# Tuning a minibinder against a Nostocales protein

The starting design is an 81-residue minibinder that lays a strand and a helix side by side against its target, a putative restriction endonuclease domain-containing protein from Nostocales (the sequence may cover just one domain). All structures and binding effects here are computed estimates, still to be confirmed by experiment.

Target: MNPPLGKHESRTGFLTIELAIECRRLNLPYFIPKQALVKPQTRQSAYCLDVLLINPTNLVNEALWEKTATVTQGDSVPLIIEVVSSNWRVDDYRKYIDTLRSKDTQIL

Starting design: MRIVLPAGPDETREEFARRVLRDPDVEHVEIYEPDDGEFRNLFAYRDDRDGELVPVRVTALPTLAPVVRRILEQLAERERQ

Structure prediction before any mutation:
């Protein structure tokens, strides 16, 4: 069963457009791939994320880019946005915020 | 919606949380420090008009903080309408 994706896709699509507008306005050399993977060097898995900026000047250093559209270095990916699904537990975050506010005492 | 800028490259989790706590309008903080240390997406925001959060996780170069702020403000405005 597929999860409901319409709101996620609307948010992802809107952010993609706004990000592209900002990159053009600021004359940034980055591009937004349709499908690319990020593989942290300390992990076995590659991750498909919702929106990426790719720095094309660093792709010469990305051995996996040509065949699998995968980047492994922070210099290749100046921005990552992940639209968090609605299954996040909002009350878990509220609990942490209330703890942080109560006496400026850190209980993390 | 009020948006708190992502953590700086030298800002610890504790320093970020204390900076966020100074803003009385912040009711949600997402703190993420990945094990490999290469990505940060510490972010906090509030949507106090209808109670719905716009949950995003952002990892960005600090020089892109104004870009991040602007596009999230546009998203929040769209969500209100």
């Amino acid at each position: 069963m597929n999860p409901p994706l319409g709101k996620h896709e609307s948010r992802t699509g809107f952010l993609t457009i706004e990000l592209a507008i900002e990159c053009r306005r600021l004359n940034l050399p980055y591009f937004i791939p349709k499908q690319a993977l990020v593989k942290p060097q300390t992990r076995q898995s590659a991750y498909c994320l919702d929106v990426l900026l790719i720095n094309p000047t660093n792709l010469v250093n990305e051995a996996l880019w040509e065949k699998t559209a995968t980047v492994t270095q922070g210099d290749s990916v100046p921005l990552i946005i992940e639209v968090v699904s609605s299954n996040w537990r909002v009350d878990d975050y509220r609990k942490y915020i209330d703890t942080l506010r109560s006496k400026d005492t850190q209980i993390l | 919606m009020r948006i708190v800028l992502p953590a700086g490259p030298d800002e610890t989790r504790e320093e970020f949380a204390r900076r966020v706590l100074r803003d009385p309008d912040v009711e949600h903080v997402e703190i993420y420090e990945p094990d490999d240390g290469e990505f940060r997406n510490l972010f906090a925001y509030r949507d106090d008009r209808d109670g719905e959060l716009v949950p995003v996780r952002v990892t960005a170069l600090p020089t892109l903080a104004p870009v991040v702020r602007r596009i999230l403000e546009q998203l929040a405005e769209r969500e209100r309408q």

The binder's fourth strand pairs with a target strand, forming backbone hydrogen bonds from Pro55, Arg57, Thr59 and Leu61 to the target's Val84, Glu82, Ile80 and Pro78, respectively. Its second helix rests on a target helix, where Leu15, Leu19 and Phe14 offer hydrophobic surface and Arg11, Glu18 and Glu22 offer charge. A script picks the mutations, all on the binder, and each variant is built on the running best.

## 1. Positions 18 and 57

What do serine in place of Arg18 and threonine in place of Arg57 do to binding? The prediction hardly moves, so the starting design stays.

Position 18, in the first helix, is out of contact either way. On the pairing strand, Thr57 loses arginine's salt bridge to the target's Glu82 and its packing on Val84 but keeps the backbone hydrogen bond. That side chain seems dispensable.

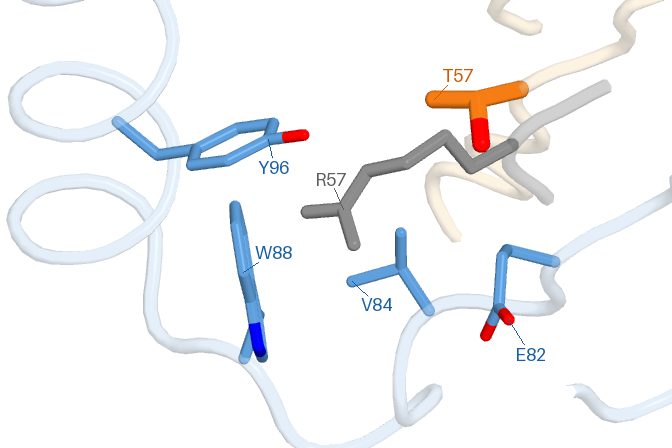
Threonine replaces Arg57 near the target's Glu82 and Val84, with the old side chain gray, the new one orange and target residues blue. Here and below, any dashes link polar atoms that lie close in one sampled model; the text follows the consensus of the predictions, so the two can differ.

## 2. Positions 59 and 61

With aspartate in place of Thr59 and alanine in place of Leu61, is the target held more tightly? No, less tightly in the prediction.

Both original residues hydrogen-bond to the target's backbone, and Leu61 also covers its Pro78. The variant has no reliable pose to inspect, but aspartate suits strands poorly and alanine offers little to pack with, so either could be responsible.

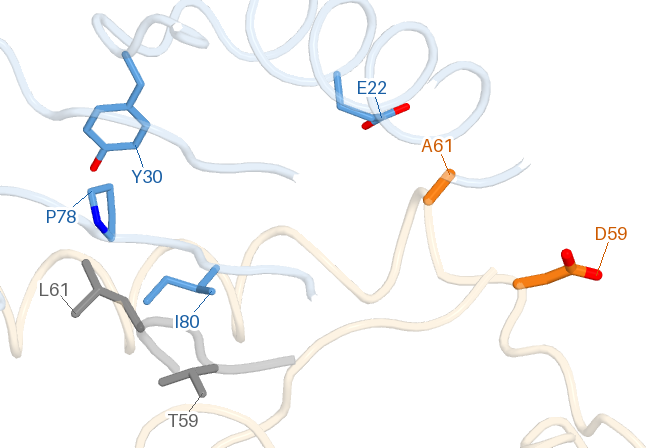
Asp59 and Ala61, laid onto the earlier pose, near the target's Pro78 and Ile80.

## 3. Positions 17 and 67

With valine in place of Ala17 and lysine in place of Val67, how well does the design bind? Probably less well than before.

Ala17 only grazes the target's Leu100, while Val67, in the second helix, rests against its Glu22. Lysine might seem a natural partner for that acid, yet the variant cannot be placed with confidence, and the cause stays open.

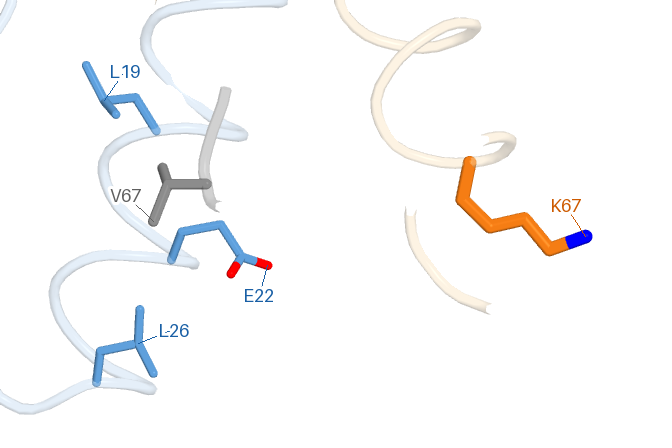
Lysine in place of Val67, laid onto the earlier pose, by the target's Leu19, Glu22 and Leu26.

## 4. Positions 30 and 79

Do arginine in place of Glu30 and aspartate in place of Glu79 tighten or loosen binding? They are predicted to loosen it.

Glu30, on the second strand, lies against the target's Tyr93, and Glu79, late in the second helix, forms a salt bridge with its Arg11. One mutation reverses a charge and the other shortens an acid. Without a dependable pose, neither can be singled out.

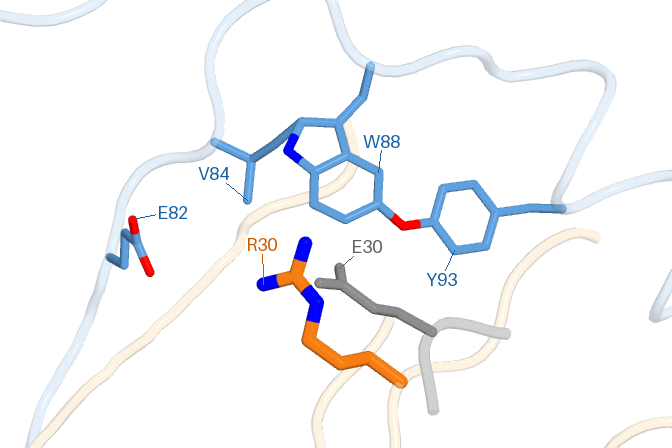
Arginine in place of Glu30, laid onto the earlier pose, near the target's Trp88 and Tyr93.

## 5. Positions 24 and 39

What about tryptophan in place of both Pro24 and Phe39? Predicted binding suffers.

Neither the loop proline nor the third-strand phenylalanine has a lasting contact with the target, and the variant's placement is uncertain. Contacts offer no explanation, though bulky rings might disturb the binder's own fold.

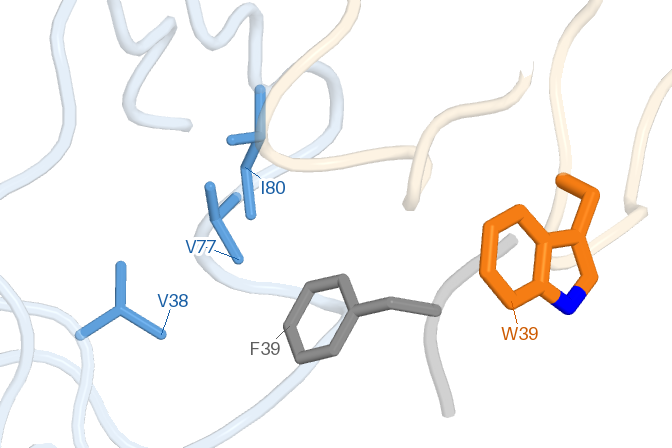
Tryptophan in place of Phe39, laid onto the earlier pose, with the target's Val38, Val77 and Ile80.

## 6. Positions 27 and 71

Does phenylalanine in place of both Glu27 and Ile71 give a tighter grip than the running best? No, the computed grip is weaker.

Glu27 sits in a loop, out of contact, whereas Ile71 nestles among the target's Leu15, Glu18 and Leu19. A rigid ring may be too large between the helices, but no trustworthy pose emerges to confirm it.

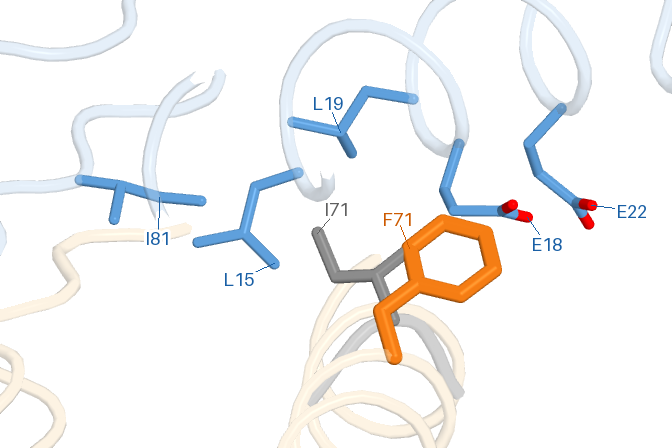
Phenylalanine in place of Ile71, among the target's Leu15, Glu18 and Leu19.

## 7. Positions 60 and 64

How does the design fare with valine in place of Ala60 and isoleucine in place of Leu64? Probably far worse than before.

Ala60, on the pairing strand, brushes the target's Pro78 and Leu79. Leu64, early in the second helix, sits against its Tyr30 and Pro78. Both replacements branch next to the backbone and may crowd this corner, although the variant's pose is too uncertain to tell.

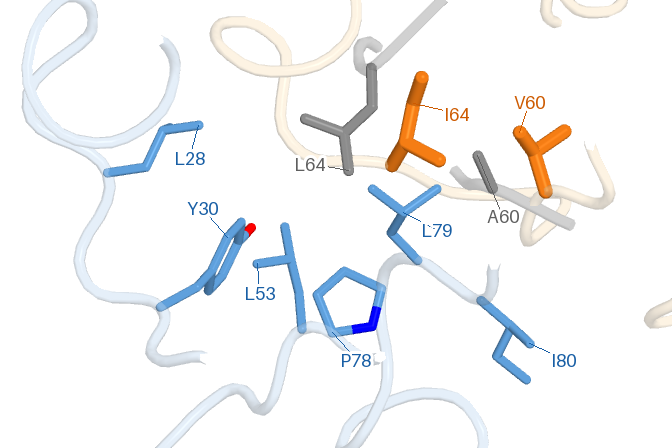
Val60 and Ile64, laid onto the earlier pose, near the target's Tyr30, Pro78 and Leu79.

## 8. Positions 14 and 74

Is binding tighter or looser with arginine in place of both Glu14 and Gln74? It is predicted to be tighter, and this variant becomes the running best.

Position 14 stays out of contact. In the second helix, Arg74 keeps glutamine's packing on the target's Phe14 and Glu18 and adds a salt bridge to Glu18. A long stem with a positive tip suits a ring beside an acid. That is the likeliest explanation, though the pose shifts and neither mutation is tested alone.

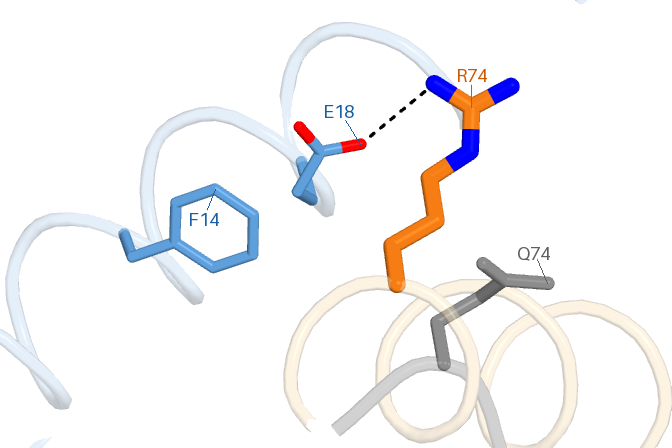
Arginine in place of Gln74, beside the target's Phe14 and Glu18.

## 9. Positions 32 and 45

What comes of valine in place of Tyr32 and phenylalanine in place of Tyr45? Next to nothing for predicted binding, so neither is kept.

Strand position 32 has no stable target contact before or after. On the third strand, Tyr45's faint touch on the target's Trp88 disappears as the pose shifts, apparently at little cost.

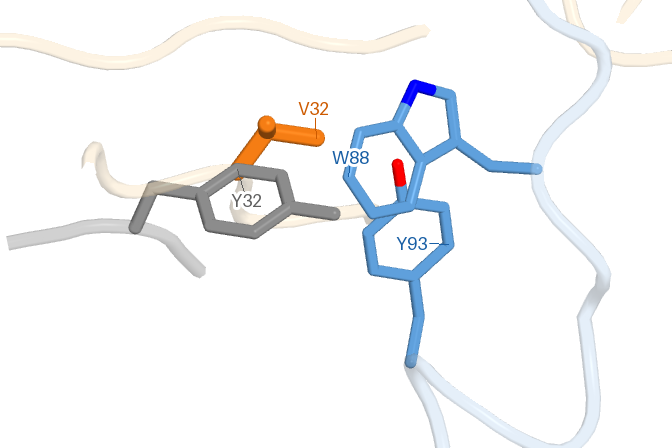
Valine in place of Tyr32 near the target's Trp88 and Tyr93, with the old binder laid onto the new pose.

## 10. Positions 41 and 48

With tyrosine in place of Asn41 and glycine in place of Asp48, does the binder hold on more tightly? No, about as tightly in the model, and the running best stands.

The pose moves, but neither the third-strand position nor the loop position engages the target in either design.

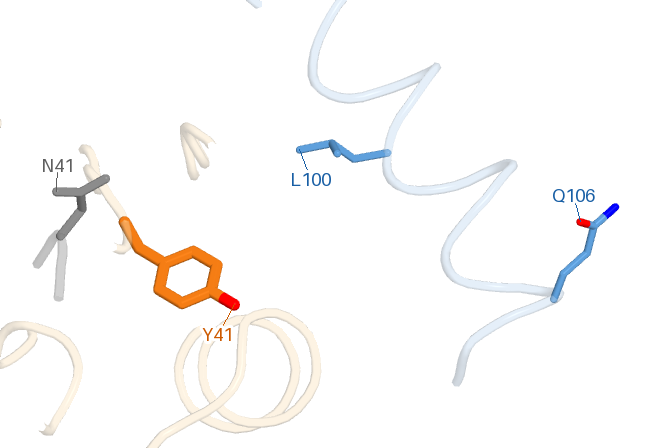
Tyrosine in place of Asn41, with the target's Leu100 and Gln106.

## 11. Positions 55 and 68

How well does a variant bind with glutamate in place of Pro55 and alanine in place of Val68? Probably better than before, and both mutations carry forward.

Glu55 keeps the backbone hydrogen bond to the target's Val84, while Ala68, in the second helix, gives up a marginal contact with its Leu79. In the shifted pose, the binder's Leu53 gains a backbone hydrogen bond to the target's Ser86, and Glu52 regains its salt bridges to Lys7 and Arg11. Removing proline may let the strands pair further, though the smaller alanine could also help the binder settle.

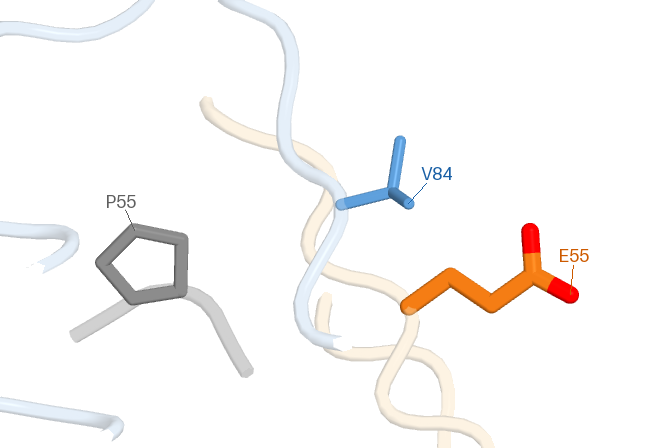
Glutamate in place of Pro55 by the target's Val84, with the old binder laid onto the new pose.

## 12. Positions 64 and 75

Do methionine in place of Leu64 and glutamate in place of Leu75 strengthen or weaken the hold? They are expected to weaken it.

Met64 preserves leucine's contacts and also reaches the target's Leu28. Further along the helix, Glu75 still meets the target's Leu15 but loses its Phe14, and the binder's Ile71 and Arg74 lose packing too. A charge on this hydrophobic patch is the likelier problem.

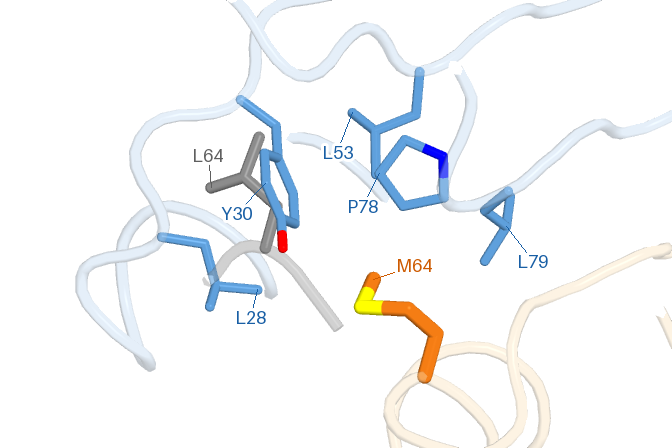
Methionine in place of Leu64 among the target's Leu28, Tyr30, Pro78 and Leu79, with the old binder laid onto the new pose.

## 13. Positions 60 and 78

And tryptophan in place of Ala60, with alanine in place of Arg78? Computed binding declines.

Position 60 still rests on the target's Leu79, and position 78, near the helix end, on its Phe14, so the contacts reveal little. The pose shifts, perhaps to accommodate the large ring, and alanine presumably covers less of Phe14.

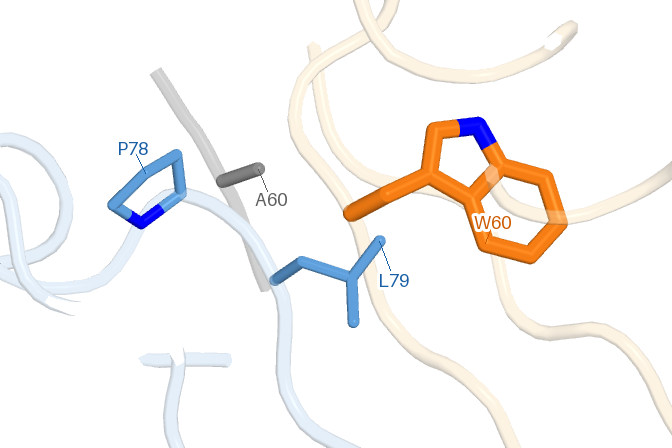
Tryptophan in place of Ala60 by the target's Pro78 and Leu79, with the old binder laid onto the new pose.

## 14. Positions 52 and 70

With glutamine in place of Glu52 and leucine in place of Arg70, does the variant bind more tightly than the running best? No, predicted binding is about level, and the variant is set aside.

Gln52 forfeits the salt bridges to the target's Lys7 and Arg11 and merely skims Ser86. Leu70 still lies against the target's Glu22 but cannot pair with its charge. The binder's Arg74 takes up that role in the shifted pose, which may offset the losses.

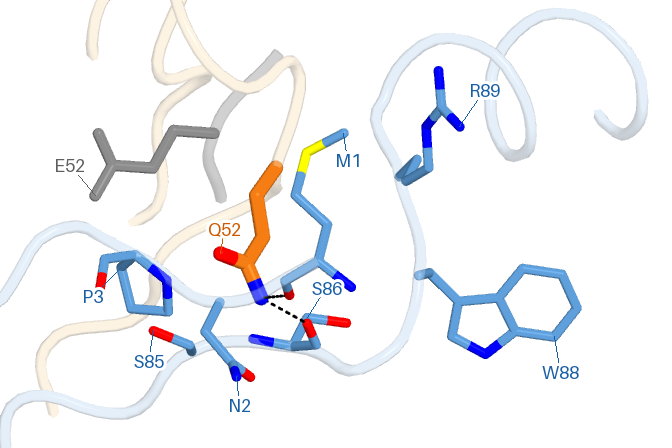
Glutamine in place of Glu52 near the target's Ser85 and Ser86, with the old binder laid onto the new pose.

## 15. Positions 48 and 50

How good is binding with asparagine in place of Asp48 and glutamate in place of Asp50? Probably about the same, so the running best remains.

Both loop positions leave the target, giving up a light touch on its Val90 and a salt bridge and packing with its Arg89. Such peripheral contacts seem to count for little.

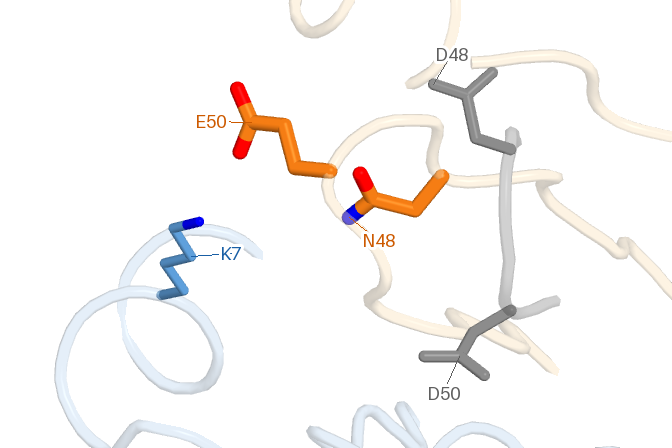
Asn48 and Glu50 with the target's Lys7, the old binder laid onto the new pose.

## 16. Positions 53 and 75

With tryptophan in place of Leu53 and aspartate in place of Leu75, is the complex tighter or looser? Far looser, by prediction.

Trp53 keeps the strand's hydrogen bond to the target's Ser86 but loses leucine's packing on Trp88 and Tyr93. Asp75 gains a salt bridge to the target's Arg11 yet leaves Phe14, as glutamate did. The pose shifts and the binder's Glu52 loses its salt bridges. The new charge pair seems a poor trade for all this.

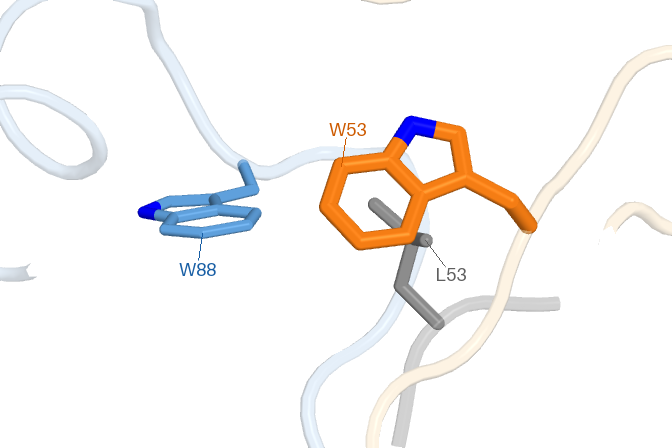
Tryptophan in place of Leu53 near the target's Trp88, with the old binder laid onto the new pose.

## 17. Positions 53 and 67

What do proline in place of Leu53 and leucine in place of Val67 do? They impair modelled binding.

Pro53 loses both the aromatic packing and the hydrogen bond to the target's Ser86, and proline has no backbone NH to donate. The binder's Glu52 again loses its salt bridges. Leu67 adds contact with the target's Leu19, and the shifted pose brings new packing elsewhere, but apparently too little to compensate.

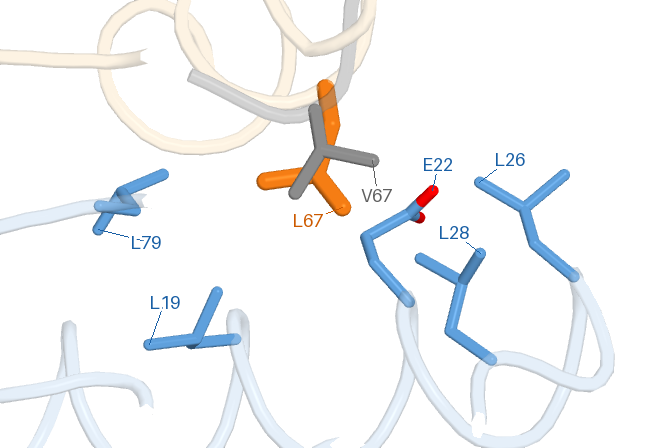
Leucine in place of Val67, beside the target's Leu19 and Glu22.

## 18. Positions 41 and 79

Do phenylalanine in place of Asn41 and aspartate in place of Glu79 make a tighter binder than the running best? Yes, in the prediction, and both are kept.

Phe41 stays out of contact, and Asp79 retains the salt bridge to the target's Arg11. The pose shifts so that the binder's Asp47 also pairs with Arg11 and Asp50 with Lys7. This may outweigh lost packing at Val58 and Ala60, and the approach of the binder's Arg49 to the like-charged Arg11. Neither mutation earns sole credit, but Asp79's success in this setting casts suspicion on Arg30 in variant 4.

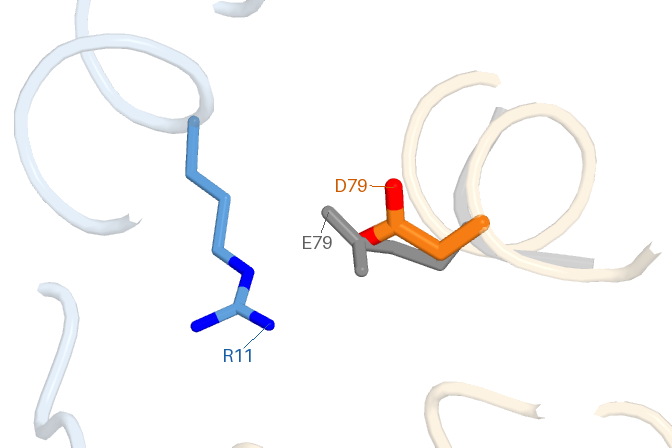
Aspartate in place of Glu79, beside the target's Arg11.

## The best design

Variant 18 is the overall best, carrying Arg14, Phe41, Glu55, Ala68, Arg74 and Asp79. It is predicted to bind far better than the starting design, with a confidently modelled interface.

Final design: MRIVLPAGPDETRREFARRVLRDPDVEHVEIYEPDDGEFRFLFAYRDDRDGELVEVRVTALPTLAPVARRILERLAERDRQ

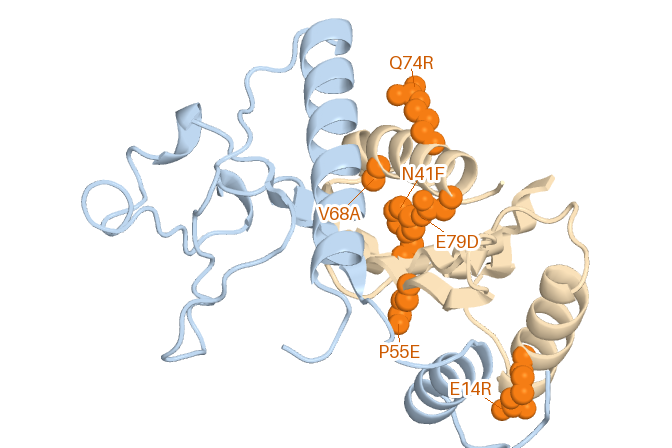
The final complex, with the target pale blue, the binder pale orange and side chains that differ from the start as orange spheres.

## What this target wants

Because mutations come in pairs, single-position preferences are inferences. The predictions favor a binder strand that pairs, through positions 55, 57, 59 and 61, with the target's backbone from Val84 to Pro78. They lean toward leucine at 53 and 61, threonine at 59 and a small residue at 60, and away from proline at 53 or 55.

On the binder's helix, they favor aliphatic side chains: Leu64 against the target's Tyr30 and Pro78, Ile71 against its Leu15 and Leu19, and Leu75 against its Phe14 and Leu15. Around that core, they favor arginine at 74 for the target's Glu18 and Glu22, and acids at 47, 50, 52 and 79 facing its Lys7 and Arg11, though some of these salt bridges seem expendable.

They count against acids at 75, large rings at 53, 60 or 71, and giving up hydrophobic packing to gain a salt bridge.